A nanobody against the DNA repair protein RadC

The surface this nanobody covers on RadC, a DNA repair protein from Alcaligenaceae, takes in a helix near the start of the chain, a loop and the strand that follows it. All the structures and binding outcomes here are predicted, and none is measured.

The target sequence, possibly a single domain, is: MNRPAVVRDFCISLLSHEVVEKCLLLLVNTRHQLIHHEEASRGTLNQTAVYPREIAATALRHNAWGVILAHNHPSGLAQPSLADIQLTQQLRRGLALLDIRLVDHIIVAGATAISLAELGKL

The starting nanobody is: EVQLQASGGGFVQPGGSLRLSCAASGSTISTVPMGWFRQAPGKEREFVSAIDGEGGSNSYYADSVKGRFTISRDNSKNTVYLQMNSLRAEDTATYYCAPITYSGDYGDYDYWGQGTQVTVSS

A model of the two together, with the target as the first chain:
Amino acid sequence: MNRPAVVRDFCISLLSHEVVEKCLLLLVNTRHQLIHHEEASRGTLNQTAVYPREIAATALRHNAWGVILAHNHPSGLAQPSLADIQLTQQLRRGLALLDIRLVDHIIVAGATAISLAELGKL
Amino acid sequence: EVQLQASGGGFVQPGGSLRLSCAASGSTISTVPMGWFRQAPGKEREFVSAIDGEGGSNSYYADSVKGRFTISRDNSKNTVYLQMNSLRAEDTATYYCAPITYSGDYGDYDYWGQGTQVTVSS
Repeated sequence: MNRPAVVRDFCISLLSHEVVEKCLLLLVNTRHQLIHHEEASRGTLNQTAVYPREIAATALRHNAWGVILAHNHPSGLAQPSLADIQLTQQLRRGLALLDIRLVDHIIVAGATAISLAELGKL
Repeated sequence: EVQLQASGGGFVQPGGSLRLSCAASGSTISTVPMGWFRQAPGKEREFVSAIDGEGGSNSYYADSVKGRFTISRDNSKNTVYLQMNSLRAEDTATYYCAPITYSGDYGDYDYWGQGTQVTVSS
């Protein structure tokens, strides 16, 4: 079973100090090694904040095999909202049409993180 | 495949300093984010610090080490360093270096090597 313990802790290091919602894009190669990360959006995460075409362009620029989303909940509650799950599934479908793999969505709250892939919510 | 060797551990009194090195062979690590991890006896391996690869210059730290530890890299030597200052007894552990990966488990020894022991006691 794949358990993304290392990437979850890395995402915590990137996002645990953030006081507003921030979404990162993480790019991985075929060996699942992180090769690049960047801020995808700042503020409330929704369909107007992240677009599959923009994500795919970034992935192609870096020759990525797959992409991971990560964002924080400043509230300190890691549980994904229905909106988070719906956005993730819409992004996965849109990216799939462009042959870009959405590998996971990591939610950080304080010193904790959860994986939507592990929860079966991709 | 890269081979990683961590070194520079030792015995030190509380308040002391050590510098760890992570030398890579087999391929370059300059392009990927690298991390330091540690494991005390009877405990799970935990994240300590990470540094961006090529295209980034940021460093990241677990809260327990912020302000005391500094990660750096020297790409001409294919080496990552961890400068550990103001050491405490709770920093006693075996320290490992590895690339940041999505699917890696902390227990996957293929990337971790033997590590280097740091012991902080009076």

Numbering runs sequentially along each chain, without an antibody scheme. Mutations are always in the binder, and each design is built on and compared with the best so far, the incumbent.

We begin with Y102E in CDR3. The binder's Tyr102 rests against the target's Val7, Ile68, Val103 and Asp104, hydrogen bonds to Asp104, and pairs backbones with His32. Relative to the incumbent, Y102E is predicted to bind far worse. No reliable complex emerges, plausibly because a carboxylate suits neither hydrophobic neighbors nor a nearby aspartate.

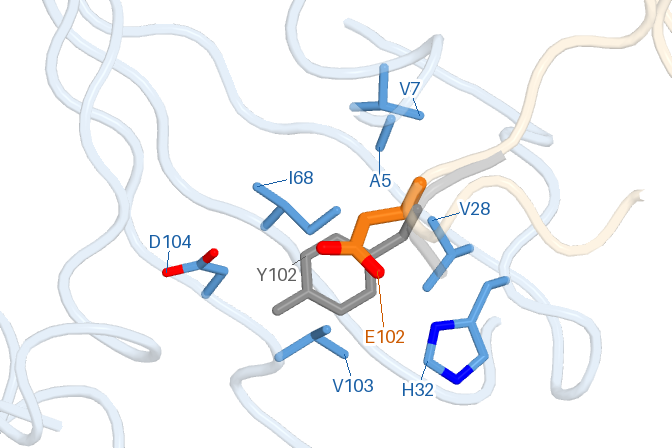
Y102E near the target's Val7, Ile68 and Asp104, with the old side chain gray, the new one orange and target residues blue. Only one of the repeated predictions is pictured each time, with dashes for its possible hydrogen bonds; the discussion ignores those that don't recur across predictions.

Next is S103I, at a CDR3 serine that touches and hydrogen bonds to the target's His32. Predicted affinity stays about level, and we keep the serine. Isoleucine trades His32 for the target's Val6, so one contact may offset the other.

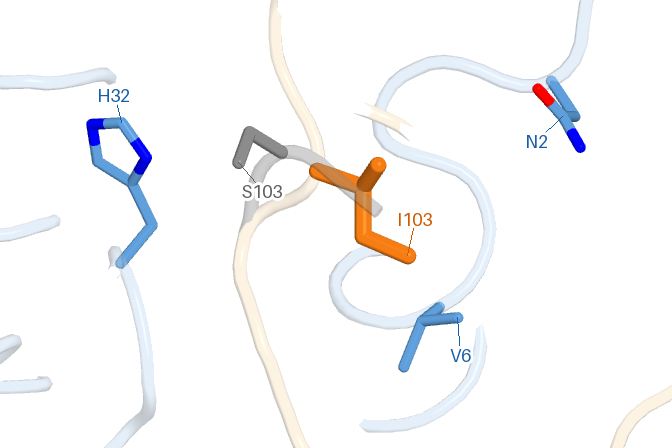
S103I with the target's Asn2, Val6 and His32.

In CDR1, P33T replaces a proline lying against the target's Leu34. With this mutation, the complex is expected to be far more stable. Threonine keeps that contact and adds a backbone hydrogen bond with Leu34, likely because it has the amide hydrogen that proline lacks. The binder's Val32 also reaches the target's Gln33, although its Glu1 loses a salt bridge to Arg31. This becomes the incumbent.

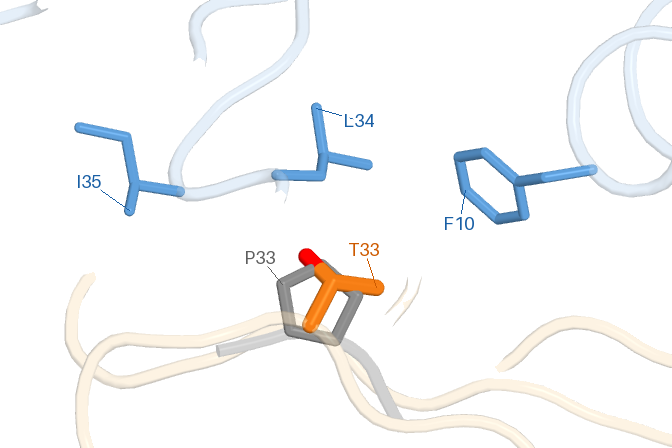
P33T with the target's Phe10, Leu34 and Ile35.

Now take V32F+T33V+Y102I+D108Y. The binder's Val32, Thr33 and Tyr102 meet the target's Gln33, Leu34 and the pocket around Ile68, respectively, while Asp108 has no steady partner. Carrying these, the binder is predicted to bind far worse. It finds no dependable placement, and we cannot divide the blame.

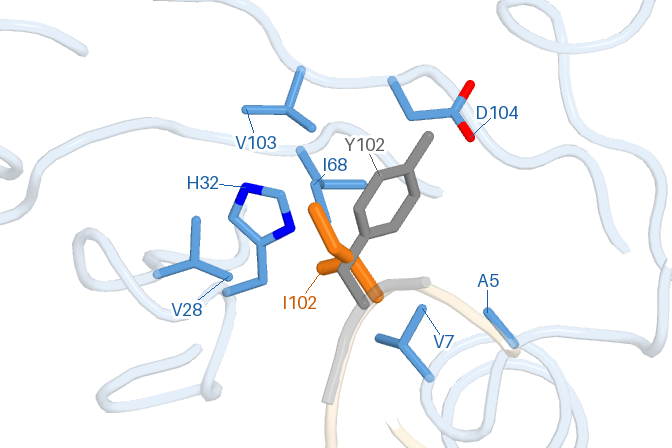
Y102I, one of this design's mutations, with the target's Val7, His32, Ile68 and Asp104.

Y102I alone takes the same tyrosine out of that pocket. The computed verdict is a worse binder. Isoleucine keeps the target's Val7, Ile68 and the His32 backbone bond, but loses Val103 and Asp104. Hydrophobicity alone seems insufficient without reach or a hydrogen bond donor.

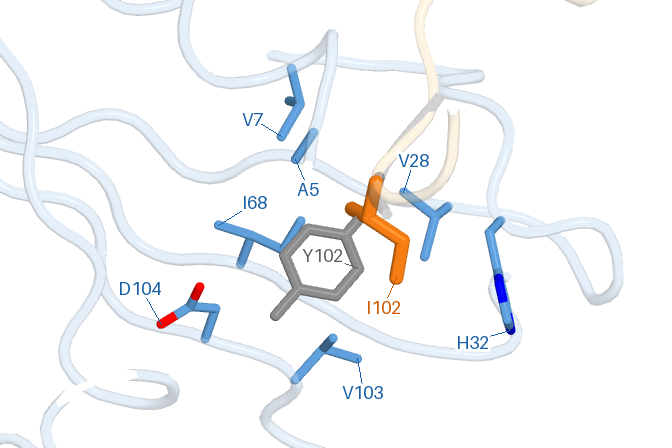
Y102I with the target's Val7, Ile68, Val103 and Asp104.

Consider T33P+T101V+S103D+G107S. The binder's Thr33 pairs backbones with the target's Leu34, and Thr101 with Val7, while Ser103 and Gly107 graze Ala5 and His32. Against the incumbent, this is expected to bind far worse. Both backbone bonds disappear, although the new Asp103 hydrogen bonds to the target's His32. Restoring proline is the natural suspect, since it undoes the earlier gain, but the others may contribute.

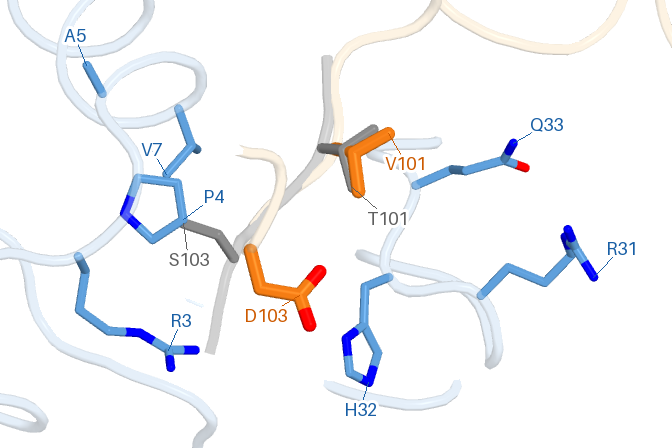
T101V and S103D with the target's Ala5, Val7, His32 and Gln33.

P99V changes a CDR3 proline that leans on the target's Gln33. Predicted affinity holds about steady, so proline stays. Valine, similar in size, makes the same contact, and the binder's Asp52 takes over from its Tyr60 at the target's His37.

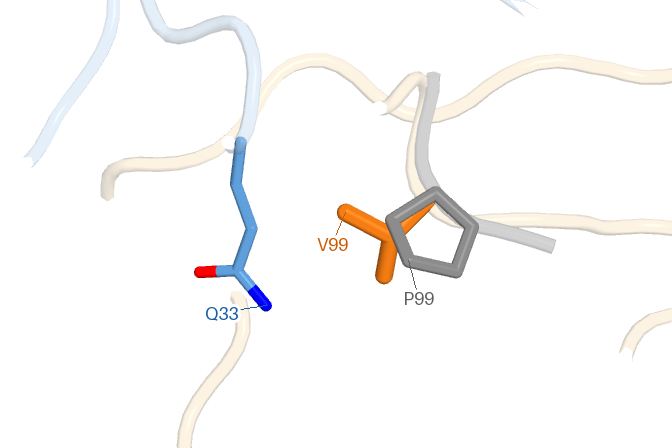
P99V beside the target's Gln33.

We turn to V32I+Y102W+Y106L+G107S. The binder's Val32 touches the target's Gln33, Tyr102 fills its pocket, Tyr106 lies against His32 and Trp65, and Gly107 skims His32. The modelled complex is about as stable as before, and the incumbent stands. Tryptophan preserves the pocket contacts, including the hydrogen bond to the target's Asp104, while Leu106 bonds through its backbone to Arg3. A large aromatic donor appears acceptable at position 102, at least in this company.

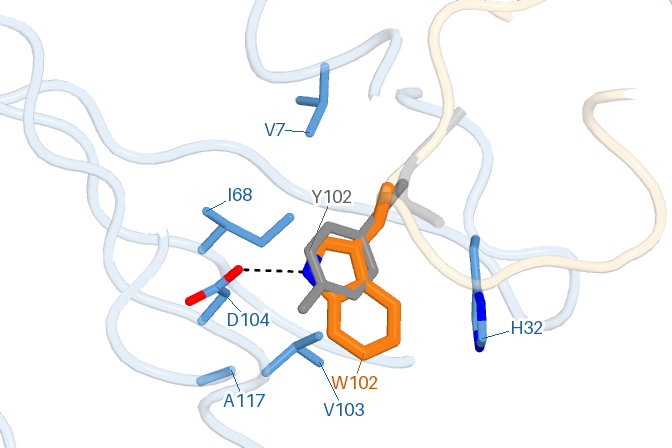
Y102W with the target's Val7, Ile68, Val103 and Asp104.

In V32Y+P99Q+G107T+D108W, the binder's Val32 and Pro99 both start against the target's Gln33, Gly107 brushes His32, and Asp108 has no regular contact. Carrying these, the binder is expected to bind far worse. No convincing arrangement forms. Crowding around Gln33 is possible, but every side chain here grows, and none is tested alone.

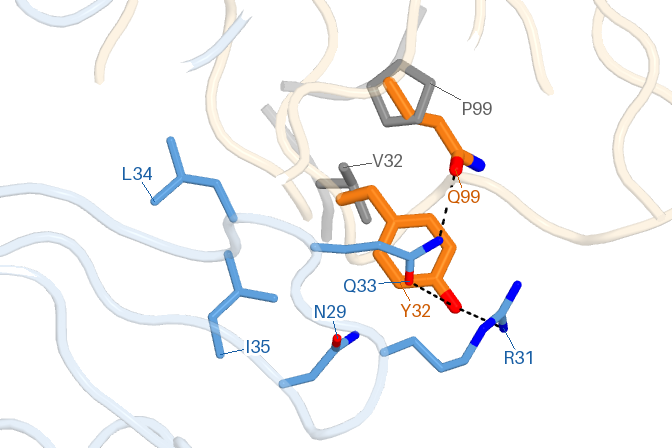
V32Y and P99Q with the target's Arg31, Gln33 and Leu34.

Then comes S27D+I100L+Y102F+Y106W. The binder's Ser27 grazes the target's Arg31, and Ile100 nestles among Val6, Val7, Phe10 and Leu34. Tyr102 bonds to the target's Asp104, and Tyr106 meets His32 and Trp65. The predicted result is a far worse binder. The nanobody shifts, Leu100 loses Val6 and Val7, and Trp106 has no steady partner. Phe102, lacking a hydroxyl, gives up Asp104 and meets the target's Leu26, Val28 and Leu34. Any of these losses could matter.

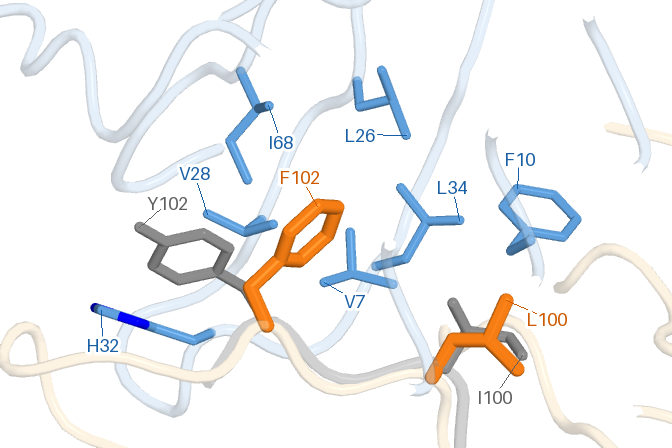
Y102F and I100L with the target's Val7, Phe10, Leu26 and Leu34.

S27D+I100Y+Y102L+G104N revisits the binder's Ser27, Ile100 and Tyr102, with those same partners, and adds its Gly104, which just reaches the target's Arg3. Relative to the incumbent, it is predicted to bind far worse. No trustworthy complex is found. Changing both hydrophobic anchors together may be too disruptive, though their separate effects are unknown.

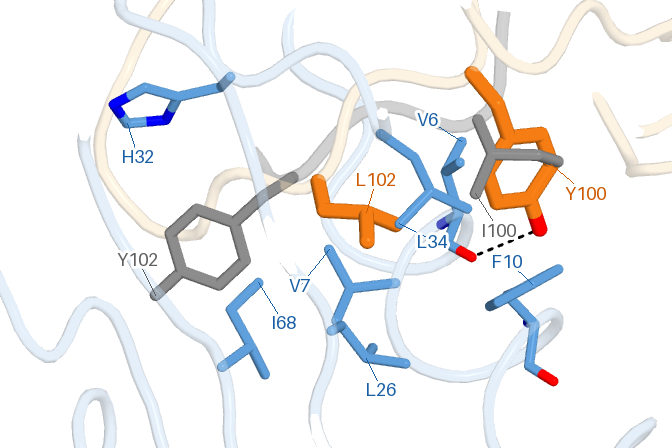
Y102L and I100Y with the target's Val6, Val7, Phe10 and Ile68.

Now V32I+E54I+S103D+G107Y. The binder's Val32 touches the target's Gln33, Glu54 in CDR2 has no steady contact, and Ser103 and Gly107 brush Ala5 and His32. Predicted affinity rises sharply, and this becomes the incumbent. The nanobody repositions, with Ile32 spanning the target's Gln33 and Ile35, Ile54 skimming His62, Asp103 hydrogen bonding to His32, and Tyr107 resting on Pro4. The binder's Thr33 now also bonds to the backbone of the target's Ile35 and His36. A closer fit along that strand may explain the gain, but no single mutation earns the credit. V32I and S103D have both appeared in designs that brought no improvement.

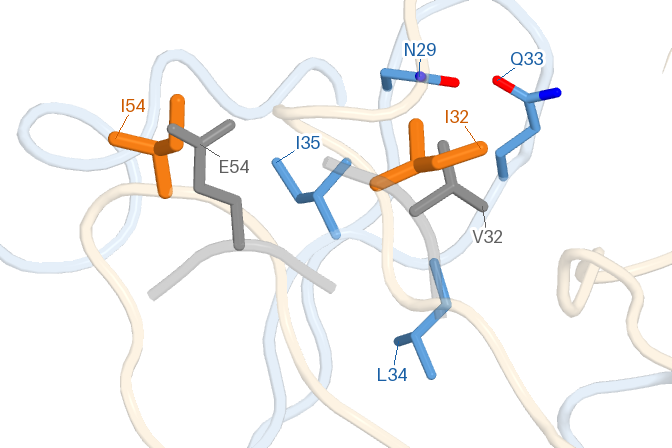
V32I and E54I with the target's Gln33, Leu34 and Ile35.

Y106P replaces a CDR3 tyrosine that now lies against the target's Arg31 and His32, with a backbone hydrogen bond to Arg31. With this change, the modelled complex is far less stable. Proline touches only the target's Ala5, and the binder's Phe37, Arg45 and Ile100 lose contacts at Ala5 and Arg3. Its constrained backbone may distort the loop, on top of the lost aromatic contacts.

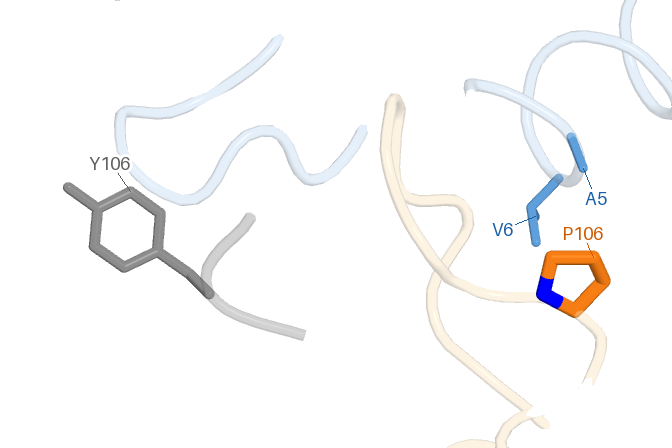
Y106P with the target's Ala5 and Val6, the old binder laid onto the new pose.

Y109T changes a CDR3 tyrosine with no steady target contact. Carrying it, the binder is predicted to bind worse. Threonine has no partner either, so direct contacts do not explain this. The same links to the target's Ala5 and Arg3 vanish, hinting that the tyrosine supports the loop.

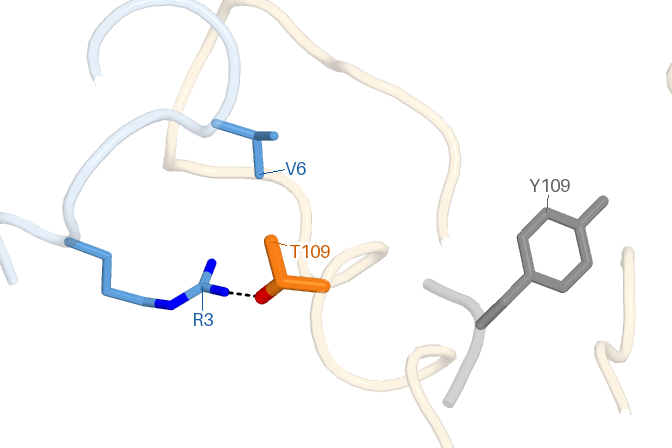
Y109T with the target's Arg3 and Val6, the old binder laid onto the new pose.

In CDR2, S59N alters a serine that only grazes the target's His37. This is computed to be a roughly neutral change, and we leave it behind. Asparagine makes no lasting contact, as suits a seemingly peripheral position.

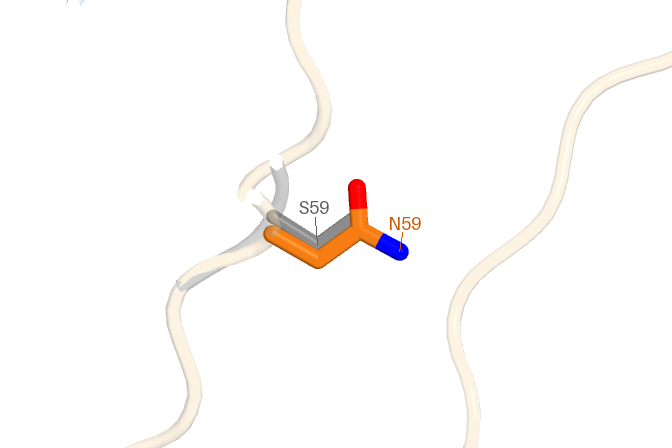
S59N, with no target residue close enough to be drawn.

Take G55A+T101V+Y102D+Y109F. The binder's Gly55 skims the target's His62, Thr101 bonds to the backbone of Ala5, Val7 and His32, Tyr102 reaches Asp104, and Tyr109 has no partner. Compared with the incumbent, this design is predicted to bind worse. Val101 pairs with the target's Val6 and Val7 but loses the His32 bond, and Asp102 loses Val103 and Asp104. An acid again seems ill suited to the pocket, though any of the mutations could contribute.

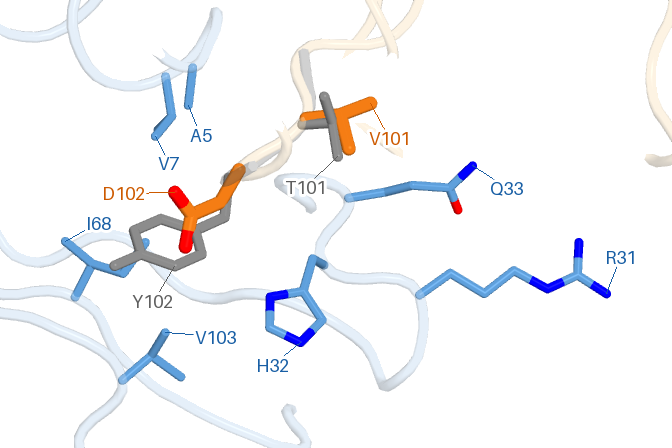
Y102D and T101V with the target's Val7, His32, Ile68 and Val103.

T33S trims the CDR1 threonine that touches the target's Leu34 and Ile35 and bonds to the backbone from Leu34 to His36. Predicted affinity falls. Serine keeps the Leu34 and Ile35 contacts but loses the His36 bond, and the binder's Thr101 and Asp103 loosen at the target's His32. Threonine's methyl group may help orient its hydroxyl.

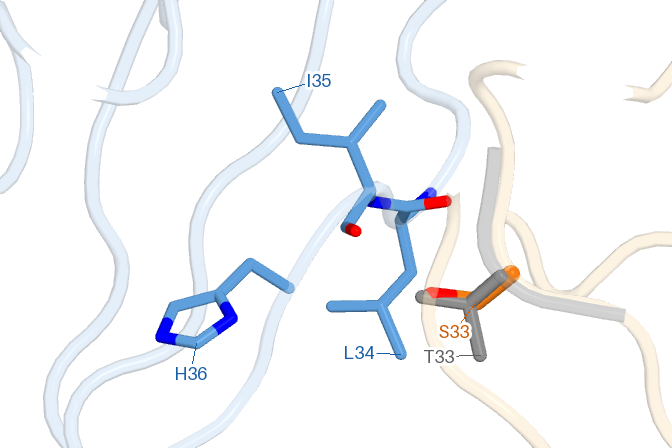
T33S with the target's Leu34, Ile35 and His36.

The best design overall therefore carries V32I+P33T+E54I+S103D+G107Y. It has a confidently modelled interface and is predicted to bind far better than the start.

Its sequence is: EVQLQASGGGFVQPGGSLRLSCAASGSTISTITMGWFRQAPGKEREFVSAIDGIGGSNSYYADSVKGRFTISRDNSKNTVYLQMNSLRAEDTATYYCAPITYDGDYYDYDYWGQGTQVTVSS

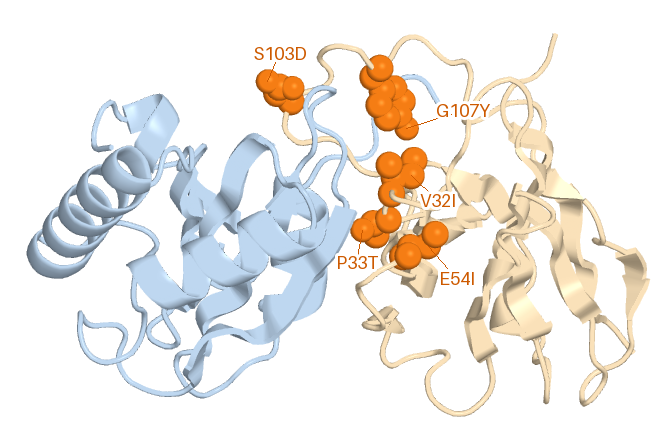
The final complex, with the target pale blue, the binder pale orange and the side chains that differ from the start as orange spheres.

So what does this target want? The predictions favor a binder that hydrogen bonds to its backbone from His32 to His37 and covers the hydrophobic patch around Val7, Phe10 and Leu34. At binder position 33 they favor threonine, with its backbone amide and hydroxyl, over proline or serine. At position 102 they favor a large aromatic that can donate a hydrogen bond to the target's Asp104, meaning tyrosine or perhaps tryptophan. The binder's Ile100 fills the patch and Thr101 bonds to the target's backbone, though neither is tested alone. Its Ile32, Ile54, Asp103 and Tyr107 are favored as a set, while positions 59 and 99 tolerate the modest changes tried.

The predictions argue against acidic or aliphatic side chains at binder position 102, proline at 106, and threonine in place of Tyr109, even though that tyrosine makes no steady contact with the target. Aromatics at binder positions 32 and 108 deserve caution, having appeared only in combinations predicted to bind far worse.